The target is a transcriptional regulator of the MarR winged helix-turn-helix family, from Actinomycetes, and the sequence used here may be a single domain of it. The site is mostly helical surface with an adjoining loop, where a few nonpolar side chains lie among polar and charged ones.

Target sequence: MTPEEDVLAAALLSLYDLTSRTTEAVSPTLDEHGLTLNTAYTLWAIAPDEPPPSMGVLAERTRCSPPNLTFLCDQLEARGLILRAVPASDRRQRVVKLTDAGRAARSAVVDVMLSRSPLRTLSRADLMELHRLLQSASDPEVPSSRRP

The starting design is an 81-residue minibinder: MSEEEIKELQKEVADGLQDGQQTIRQMGKKAGLSEEEIKEIFEEALEYMKKLVKEGLEADKIMRAVFFKMKELLKEKVEKR

The predicted pose of the binder on its target:
């Protein structure tokens, strides 16, 4: 294995470890609110201080296919955490609104994610650099293995 | 539809329903249902899923229909308490 491949492998294992530890830490809060990890991330993607996103925008944010997002929203709606509505201003799209219960559940999940993540041990400067690097790796313009 | 196609669809639907089943289990526990009552919901939903798979519906439509069936069955058990 080349030195570059050794570093990539270490980074991949580190990402797996951090994700696993974060999931484990938040599991009791998810259970309390009747959420799966997937529905929790969907709920997090609906910002309470912004206009309700369309189903299309939410699918982009969550990187979900439209049918998969529809099913996640079915679950959130069954829990009374969201409503889907057609705005008068654009009848061709449905938007996803948080209910009061949805705002409370979202806040609880976000709070525990931020307070229990292993990433909290990093300095602000290191978190900013990590975010920059991860954004760069996620960009569609990132190298060849994604864009042959 | 061939036997192989039925098996693949059943697997796809079952995998996709895992989140939905967890949601129903958590709703049932919060409503005071026993493990036996929750198991009965899943067993009935499984038979319904098998019926829809044989009808050749798309996986996403089957998953949604089965989830709503589980929700309906949950409501019935809560109302009988």
């Amino acid at each position: 294995m080349t030195p570059e491949e050794d570093v990539l492998a270490a980074a991949l294992l580190s990402l797996y470890d951090l994700t696993s530890r974060t999931t484990e830490a938040v599991s009791p809060t998810l259970d309390e609110h009747g959420l799966t990890l997937n529905t929790a991330y969907t709920l997090w993607a609906i910002a309470p201080d912004e206009p309700p996103p369309s189903m299309g925008v939410l699918a982009e944010r969550t990187r979900c296919s439209p049918p998969n997002l529809t099913f996640l929203c079915d679950q959130l709606e069954a829990r009374g955490l969201i409503l889907r509505a057609v705005p008068a201003s654009d009848r061709r799209q449905r938007v996803v609104k948080l209910t009061d219960a949805g705002r409370a559940a979202r806040s609880a999940v976000v709070d525990v994610m931020l307070s229990r993540s292993p990433l909290r041990t990093l300095s602000r400067a290191d978190l900013m650099e990590l975010h920059r690097l991860l954004q760069s790796a996620s960009d569609p313009e990132v190298p060849s293995s994604r864009r042959p | 539809m061939s036997e192989e196609e039925i098996k693949e669809l059943q697997k796809e639907v079952a995998d996709g329903l895992q989140d939905g089943q967890q949601t129903i289990r958590q709703m049932g526990k919060k409503a005071g249902l026993s493990e036996e009552e929750i198991k009965e919901i899943f067993e009935e939903a499984l038979e319904y899923m098998k019926k829809l798979v044989k009808e050749g519906l798309e996986a996403d439509k089957i998953m949604r229909a089965v989830f709503f069936k589980m929700k309906e069955l949950l409501k019935e058990k809560v109302e009988k308490r």

The binder faces the site with its first and third helices. Helix 1 lies against the target loop around Thr36 and reaches across to Gln75 and Arg79, while helix 3 follows the target helix that carries Phe71, Asp74 and Ala78. All structures and binding outcomes here are computed rather than measured. Each round makes one or two swaps in the parent, the best design so far, and is judged against it.

## Round 1: Thr23

This round puts alanine in place of Thr23, a helix 1 residue that hydrogen bonds to target Gln75 and rests against Arg79. The Ala23 variant is predicted to lose affinity for the target, and the parent stays.

No reliable bound arrangement emerges, so there are no new contacts to read. Alanine lacks threonine's hydroxyl and some of its bulk, and either loss could matter.

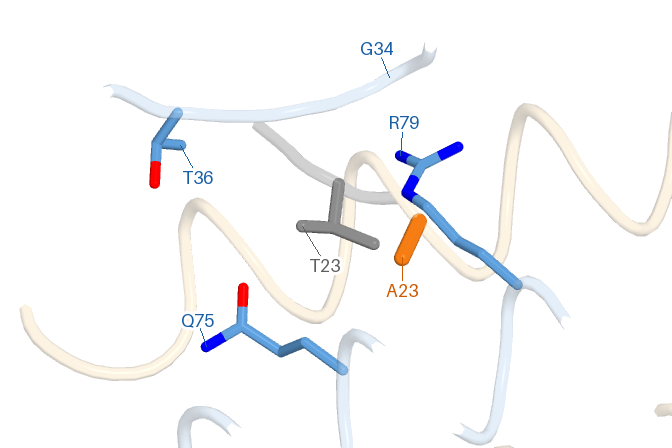
Alanine (orange) in place of binder Thr23 (gray), with target Gly34, Thr36, Gln75 and Arg79 in blue. These views use one predicted model apiece and draw its polar contacts as dashes; the text follows the consensus of the predictions, so the two can differ.

## Round 2: Asp19 and Phe67

Asparagine goes in place of Asp19, and leucine in place of Phe67. On helix 1, Asp19 touches target Thr36 and hydrogen bonds to Asn38; on helix 3, Phe67 lies across target Phe71, Asp74, Gln75 and Ala78. The prediction flags this pair as probably looser than the parent, and it is dropped.

The variant cannot be placed with confidence. It gives up both a charge and an aromatic ring, and this round cannot separate their effects.

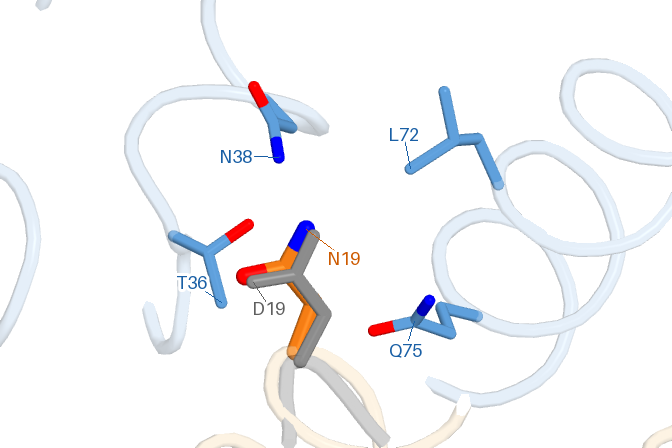
Asparagine in place of binder Asp19, overlaid on the parent's pose, with target Thr36, Asn38, Leu72 and Gln75.

## Round 3: Gln22

Consider leucine in place of Gln22, which leans from helix 1 onto target Thr36. It hurts predicted binding and is set aside.

The modelled complex is too uncertain to interpret. One possibility is that a polar amide suits this spot beside the target's threonine better than a branched hydrocarbon does.

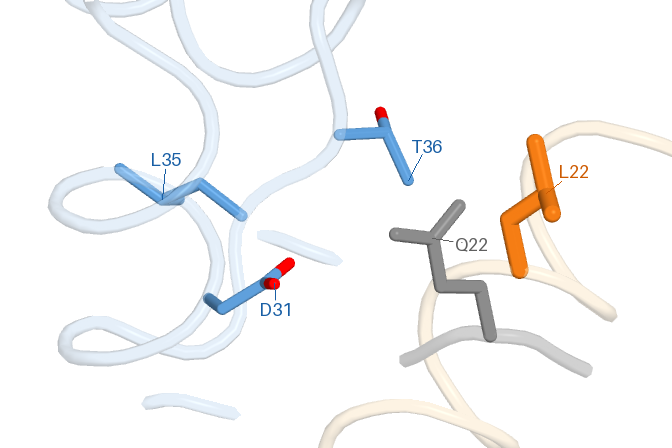
Leucine in place of binder Gln22, with target Asp31, Leu35 and Thr36.

## Round 4: Phe68

The swap is tryptophan in place of Phe68, a helix 3 residue in contact with target Asp74. With it introduced, computed affinity rises, and the variant becomes the parent.

Trp68 keeps the contact with Asp74, adds a hydrogen bond to it and extends to target Ala78. The likely advantage is that indole offers both a broader ring and an NH donor, which phenylalanine lacks. Elsewhere, binder Lys30 gains a hydrogen bond to the backbone of target Glu32.

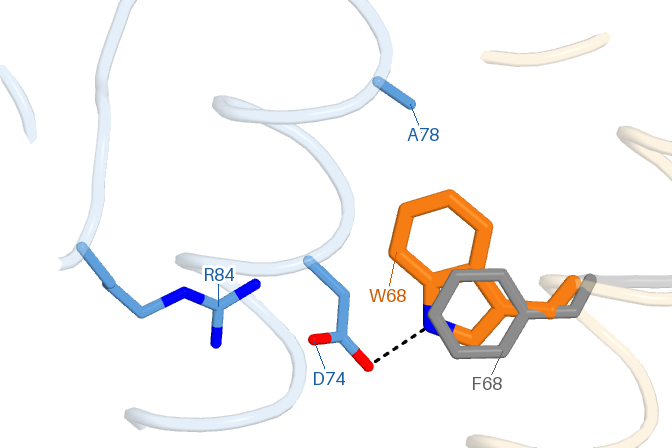
Tryptophan in place of binder Phe68, with target Asp74, Ala78 and Arg84.

## Round 5: Gln26

Glycine goes in place of Gln26 on helix 1, which in this parent sits against Gly34 of the target loop. The Gly26 variant is expected to gain affinity, and it is carried forward with Trp68.

Gly26 makes no lasting target contact, and binder Lys30 loses its hydrogen bond to target Glu32, so the contacts do not explain the gain. Removing a side chain may let the helix settle more comfortably beside the loop.

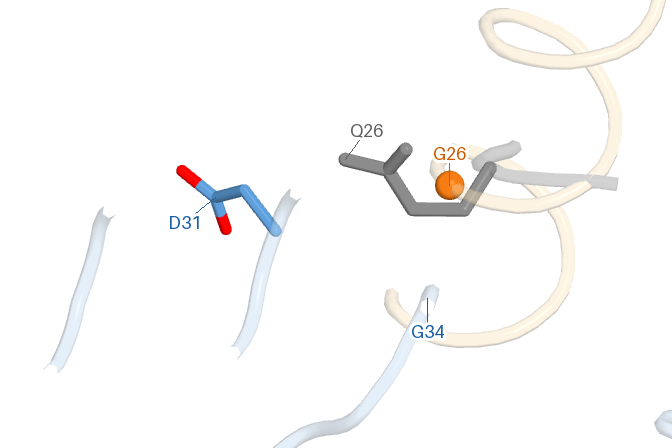
Glycine in place of binder Gln26, with target Asp31 and Gly34.

## Round 6: Arg64 and Trp68

Lysine goes in place of both Arg64 and Trp68 on helix 3. Arg64 touches target Thr70 and forms a salt bridge with Asp74, close to the like charge of Arg84. Trp68 engages target Asp74 and Ala78. The double swap is flagged as probably far looser in the prediction, and the parent stands.

No dependable pose is found. Lysine could in principle pair with Asp74, but it reproduces neither arginine's flat, multi-donor head nor tryptophan's ring. Positive charge alone seems insufficient here.

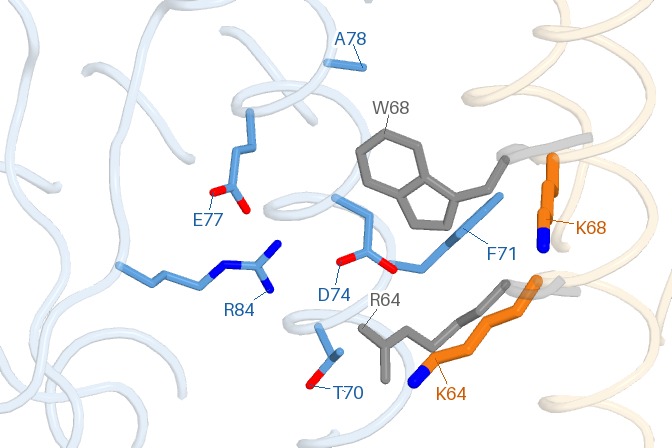
Lysines in place of binder Arg64 and Trp68, with target Thr70, Phe71, Asp74, Glu77, Ala78 and Arg84.

## Round 7: Gly20 and Trp68

Now take alanine in place of Gly20, with lysine in place of Trp68. Gly20, on helix 1, only grazes target Phe71 and Gln75, while Trp68 holds its contacts with Asp74 and Ala78. The pair hurts modelled binding and is not kept.

Ala20 meets target Phe71, and its backbone hydrogen bonds to Gln75, but Lys68 finds no stable partner. Binder Asp19 and Thr23 also lose a hydrogen bond and a packing contact, respectively, with target Gln75, and binder Lys71 leaves Ala78. These losses plausibly outweigh the gains, though neither swap is tested alone.

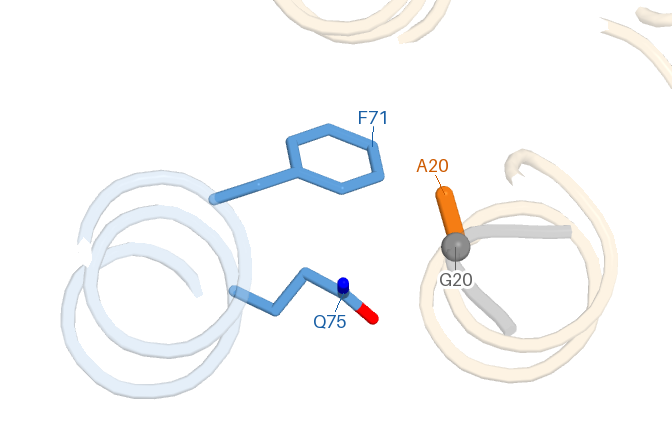
Alanine in place of binder Gly20, with target Phe71 and Gln75.

## Round 8: Asp60

Asparagine goes in place of Asp60, a helix 3 residue that brushes target Pro67. With this swap, predicted affinity holds about steady, and the parent is retained.

Asn60 rests more fully on Pro67, and binder Trp68 picks up a contact with target Glu77. The charge at position 60 appears dispensable, and extra contacts do not necessarily improve a design.

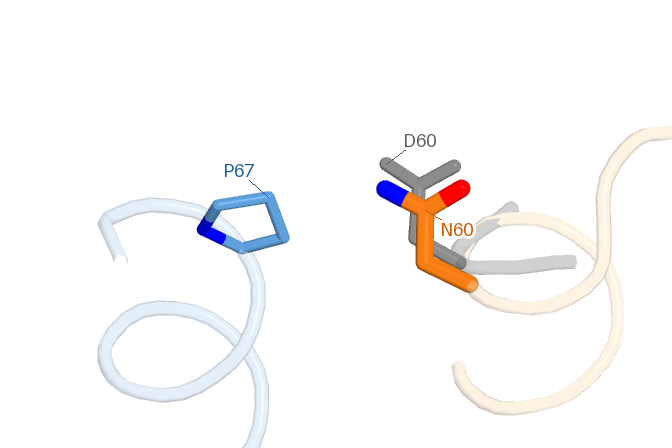
Asparagine in place of binder Asp60, with target Pro67.

## Round 9: Trp68

Phenylalanine returns in place of Trp68, whose indole hydrogen bonds to target Asp74 and lies against Asp74 and Ala78. The Phe68 variant is predicted to lose affinity, so tryptophan stays.

Phe68 now has no persistent target contact, and binder Asp19 loses its hydrogen bond to target Gln75. The reversal supports the reading of round 4: the larger ring and its donor probably matter, with Gly26 present as well.

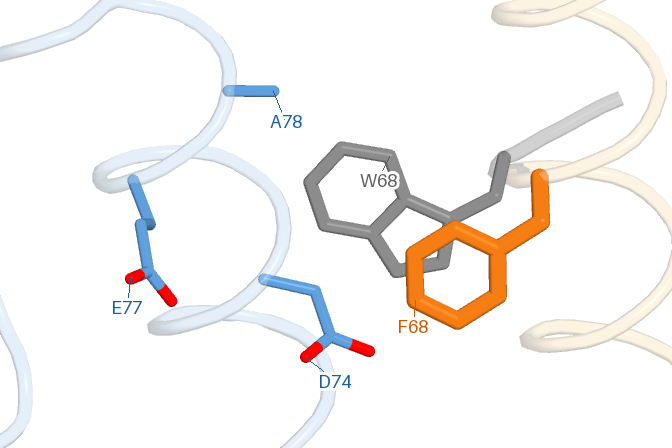
Phenylalanine in place of binder Trp68, with target Asp74, Glu77 and Ala78.

## Round 10: Val78

Alanine goes in place of Val78, near the end of helix 3 and without regular target contact. The prediction marks it as probably indistinguishable from the parent, which stays.

The alanine is likewise out of contact, which probably explains the neutral result. Binder Met63 loses touch with target Phe71 at no evident cost.

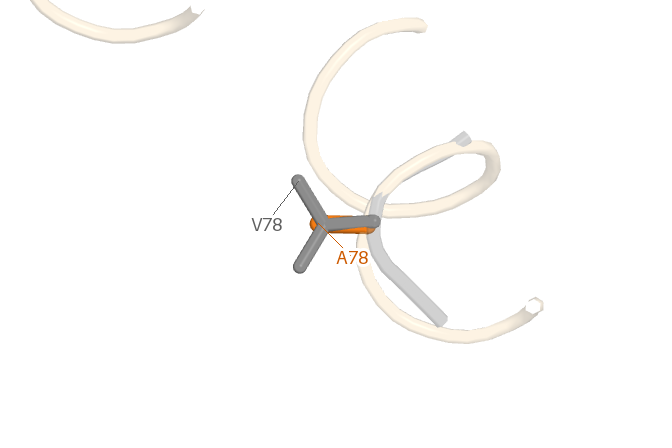
Alanine in place of binder Val78, with no target residue near enough to draw.

## Round 11: Gly16 and Gln22

Consider tryptophan in place of Gly16 and asparagine in place of Gln22, both on helix 1. Gly16 skims target Phe71, and Gln22 contacts Thr36. Together the swaps badly hurt predicted binding and are discarded.

The binder's placement becomes uncertain. A bulky indole may crowd the interface, or the shorter amide may fall short of Thr36, but the effects cannot be separated.

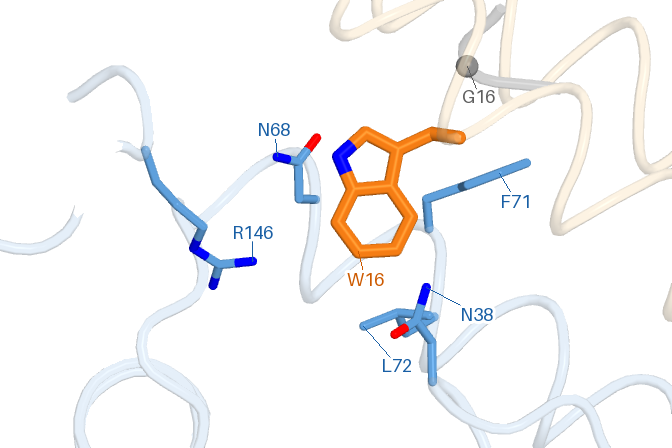
Tryptophan in place of binder Gly16, with target Asn38, Asn68, Phe71, Leu72 and Arg146.

## Round 12: Phe67

Leucine goes in place of Phe67, this time alone, replacing the ring that spans target Phe71, Asp74, Gln75 and Ala78. With it introduced, computed affinity falls sharply, and Phe67 stays.

There is no trustworthy complex to inspect. Since leucine is also hydrophobic, the position seems to need the reach and flat face of the phenyl ring.

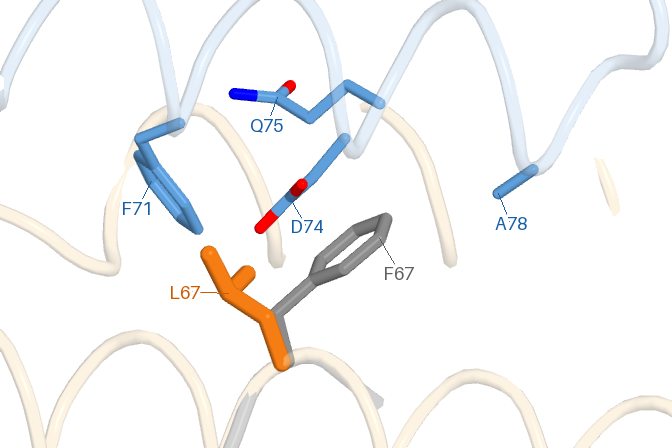
Leucine in place of binder Phe67, overlaid on the parent's pose, with target Phe71, Asp74, Gln75 and Ala78.

## Round 13: Gly20

The swap is histidine in place of Gly20, which lightly touches target Phe71 and Gln75. The His20 variant is expected to lose a great deal of affinity and is dropped.

No convincing pose results. Helix 1 probably passes too close to the target here to admit a ring, although the smaller alanine finds room in round 7.

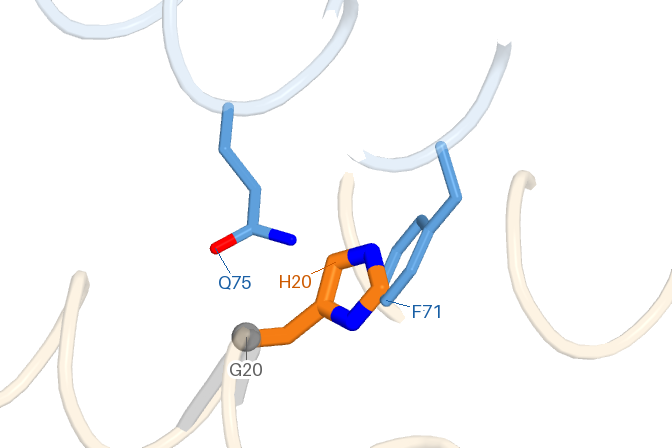
Histidine in place of binder Gly20, overlaid on the parent's pose, with target Phe71 and Gln75.

## Round 14: Met27

Lysine goes in place of Met27, a helix 1 residue nestled against target Ala78 and Arg79. The prediction flags it as probably much looser than the parent, which keeps its methionine.

The bound arrangement is unresolved. A likely cause is that lysine brings a charge into a nonpolar contact, next to the already positive Arg79.

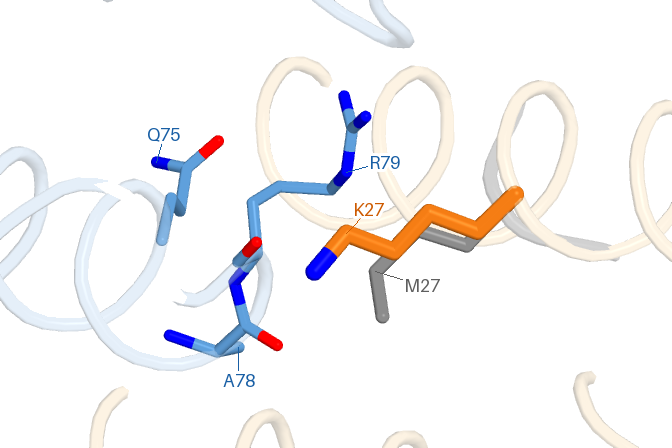
Lysine in place of binder Met27, overlaid on the parent's pose, with target Gln75, Ala78 and Arg79.

## Round 15: Lys30 and Phe42

Now take methionine in place of Lys30, with lysine in place of Phe42. Lys30, on helix 1, sits near the like charge of target Arg79; Phe42, on helix 2, has no sustained target contact. The pair helps predicted binding, and both swaps enter the parent.

Met30 lies against target His33 and Arg79, while Lys42 stays off the interface. Trading charge repulsion for packing at position 30 is the most direct explanation, but a contribution from Lys42 cannot be excluded.

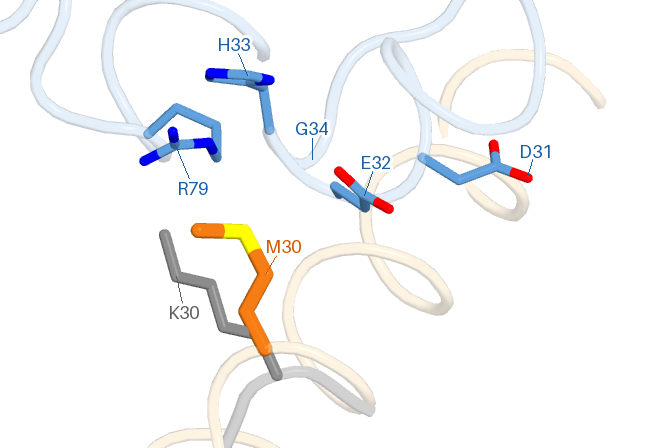
Methionine in place of binder Lys30, with target Asp31, Glu32, His33, Gly34 and Arg79.

## Round 16: Met30

Tyrosine goes in place of Met30, which contacts target His33 and Arg79. With this swap, modelled affinity falls steeply, and methionine is retained.

Tyr30 loses both contacts and only grazes target Glu32. A rigid ring apparently cannot follow the path that methionine's flexible chain takes.

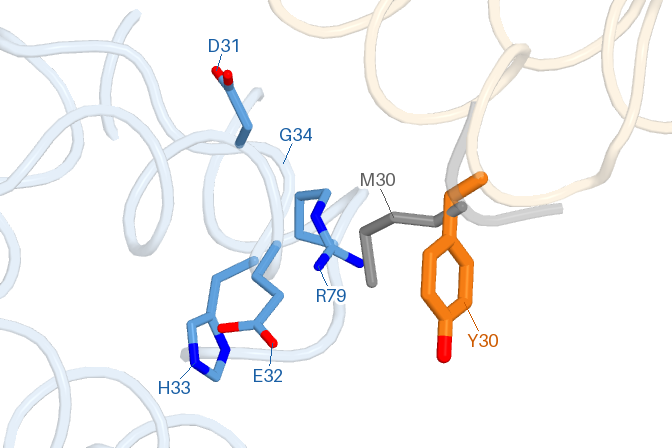
Tyrosine in place of binder Met30, with target Asp31, Glu32, His33, Gly34 and Arg79.

## Round 17: Asp19

Methionine goes in place of Asp19, which in this parent fits against target Thr36 and Asn38 and hydrogen bonds to both. The Met19 variant is predicted to lose much affinity and is not kept.

It yields no reliable pose. Methionine is longer and a poor hydrogen bond acceptor, so it probably leaves these polar partners unsatisfied.

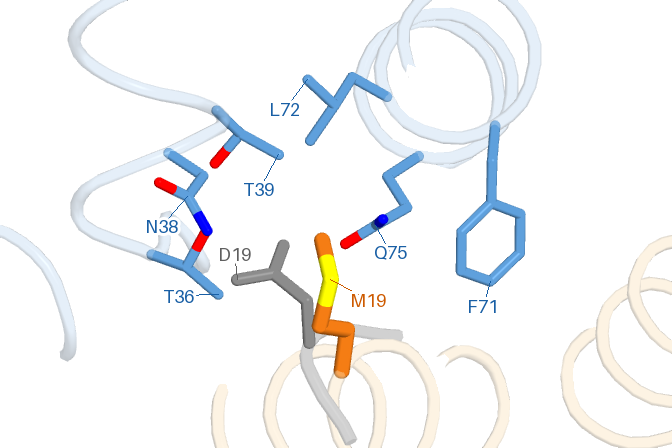
Methionine in place of binder Asp19, overlaid on the parent's pose, with target Thr36, Asn38, Thr39, Phe71, Leu72 and Gln75.

## Round 18: Asp19 and Phe67

Leucine goes in place of Asp19, the partner of target Thr36 and Asn38, and tryptophan in place of Phe67, which covers the target helix from Phe71 to Ala78. The prediction marks the pair as probably far looser, and the parent stands.

The complex is again uncertain. Leucine cannot make aspartate's side-chain hydrogen bonds, and tryptophan may be too large, but either swap could account for the loss.

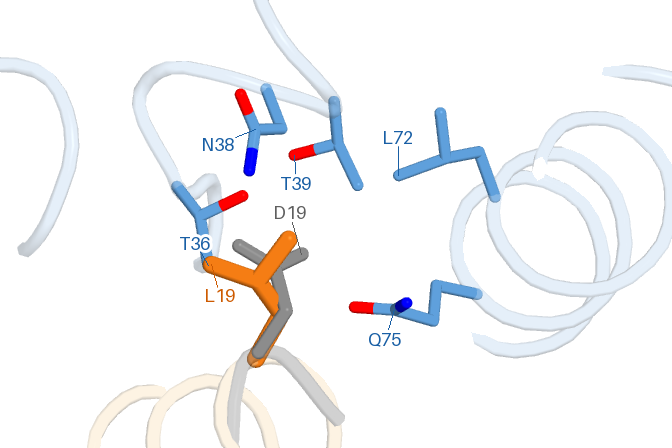
Leucine in place of binder Asp19, overlaid on the parent's pose, with target Thr36, Asn38, Thr39, Leu72 and Gln75.

## What the target wants

The best design is the one from round 15, carrying Gly26, Met30, Lys42 and Trp68. It is predicted to bind far better than the starting design, with a confidently modelled interface.

Final sequence: MSEEEIKELQKEVADGLQDGQQTIRGMGKMAGLSEEEIKEIKEEALEYMKKLVKEGLEADKIMRAVFWKMKELLKEKVEKR

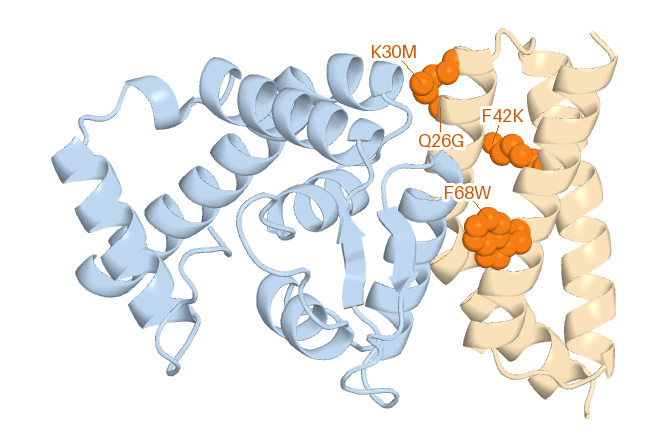
The whole final complex, with the target pale blue, the binder pale orange and side chains that differ from the start as orange spheres.

On binder helix 3, the predictions favor aromatic side chains against the target helix: phenylalanine at 67 across target Phe71, Asp74, Gln75 and Ala78, and tryptophan at 68, donating a hydrogen bond to Asp74. Binder Arg64 adds a salt bridge to the same aspartate, though its role is never isolated. Binder Leu17, Met63 and Lys71 supply further packing, untested by any swap.

On helix 1, they favor polar residues facing polar partners: aspartate at 19 for target Thr36 and Asn38, glutamine at 22 for Thr36, and threonine at 23 for Gln75. Farther along, they favor glycine at 26 and flexible, uncharged methionines at 27 and probably 30, beside target Arg79.

The predictions argue against positive charge near target Arg79, rings at binder positions 20 and 30, nonpolar replacements at 19, 22 and 23, and smaller side chains at 67 and 68. Binder positions 60 and 78 tolerate the modest swaps tried, without a predicted gain.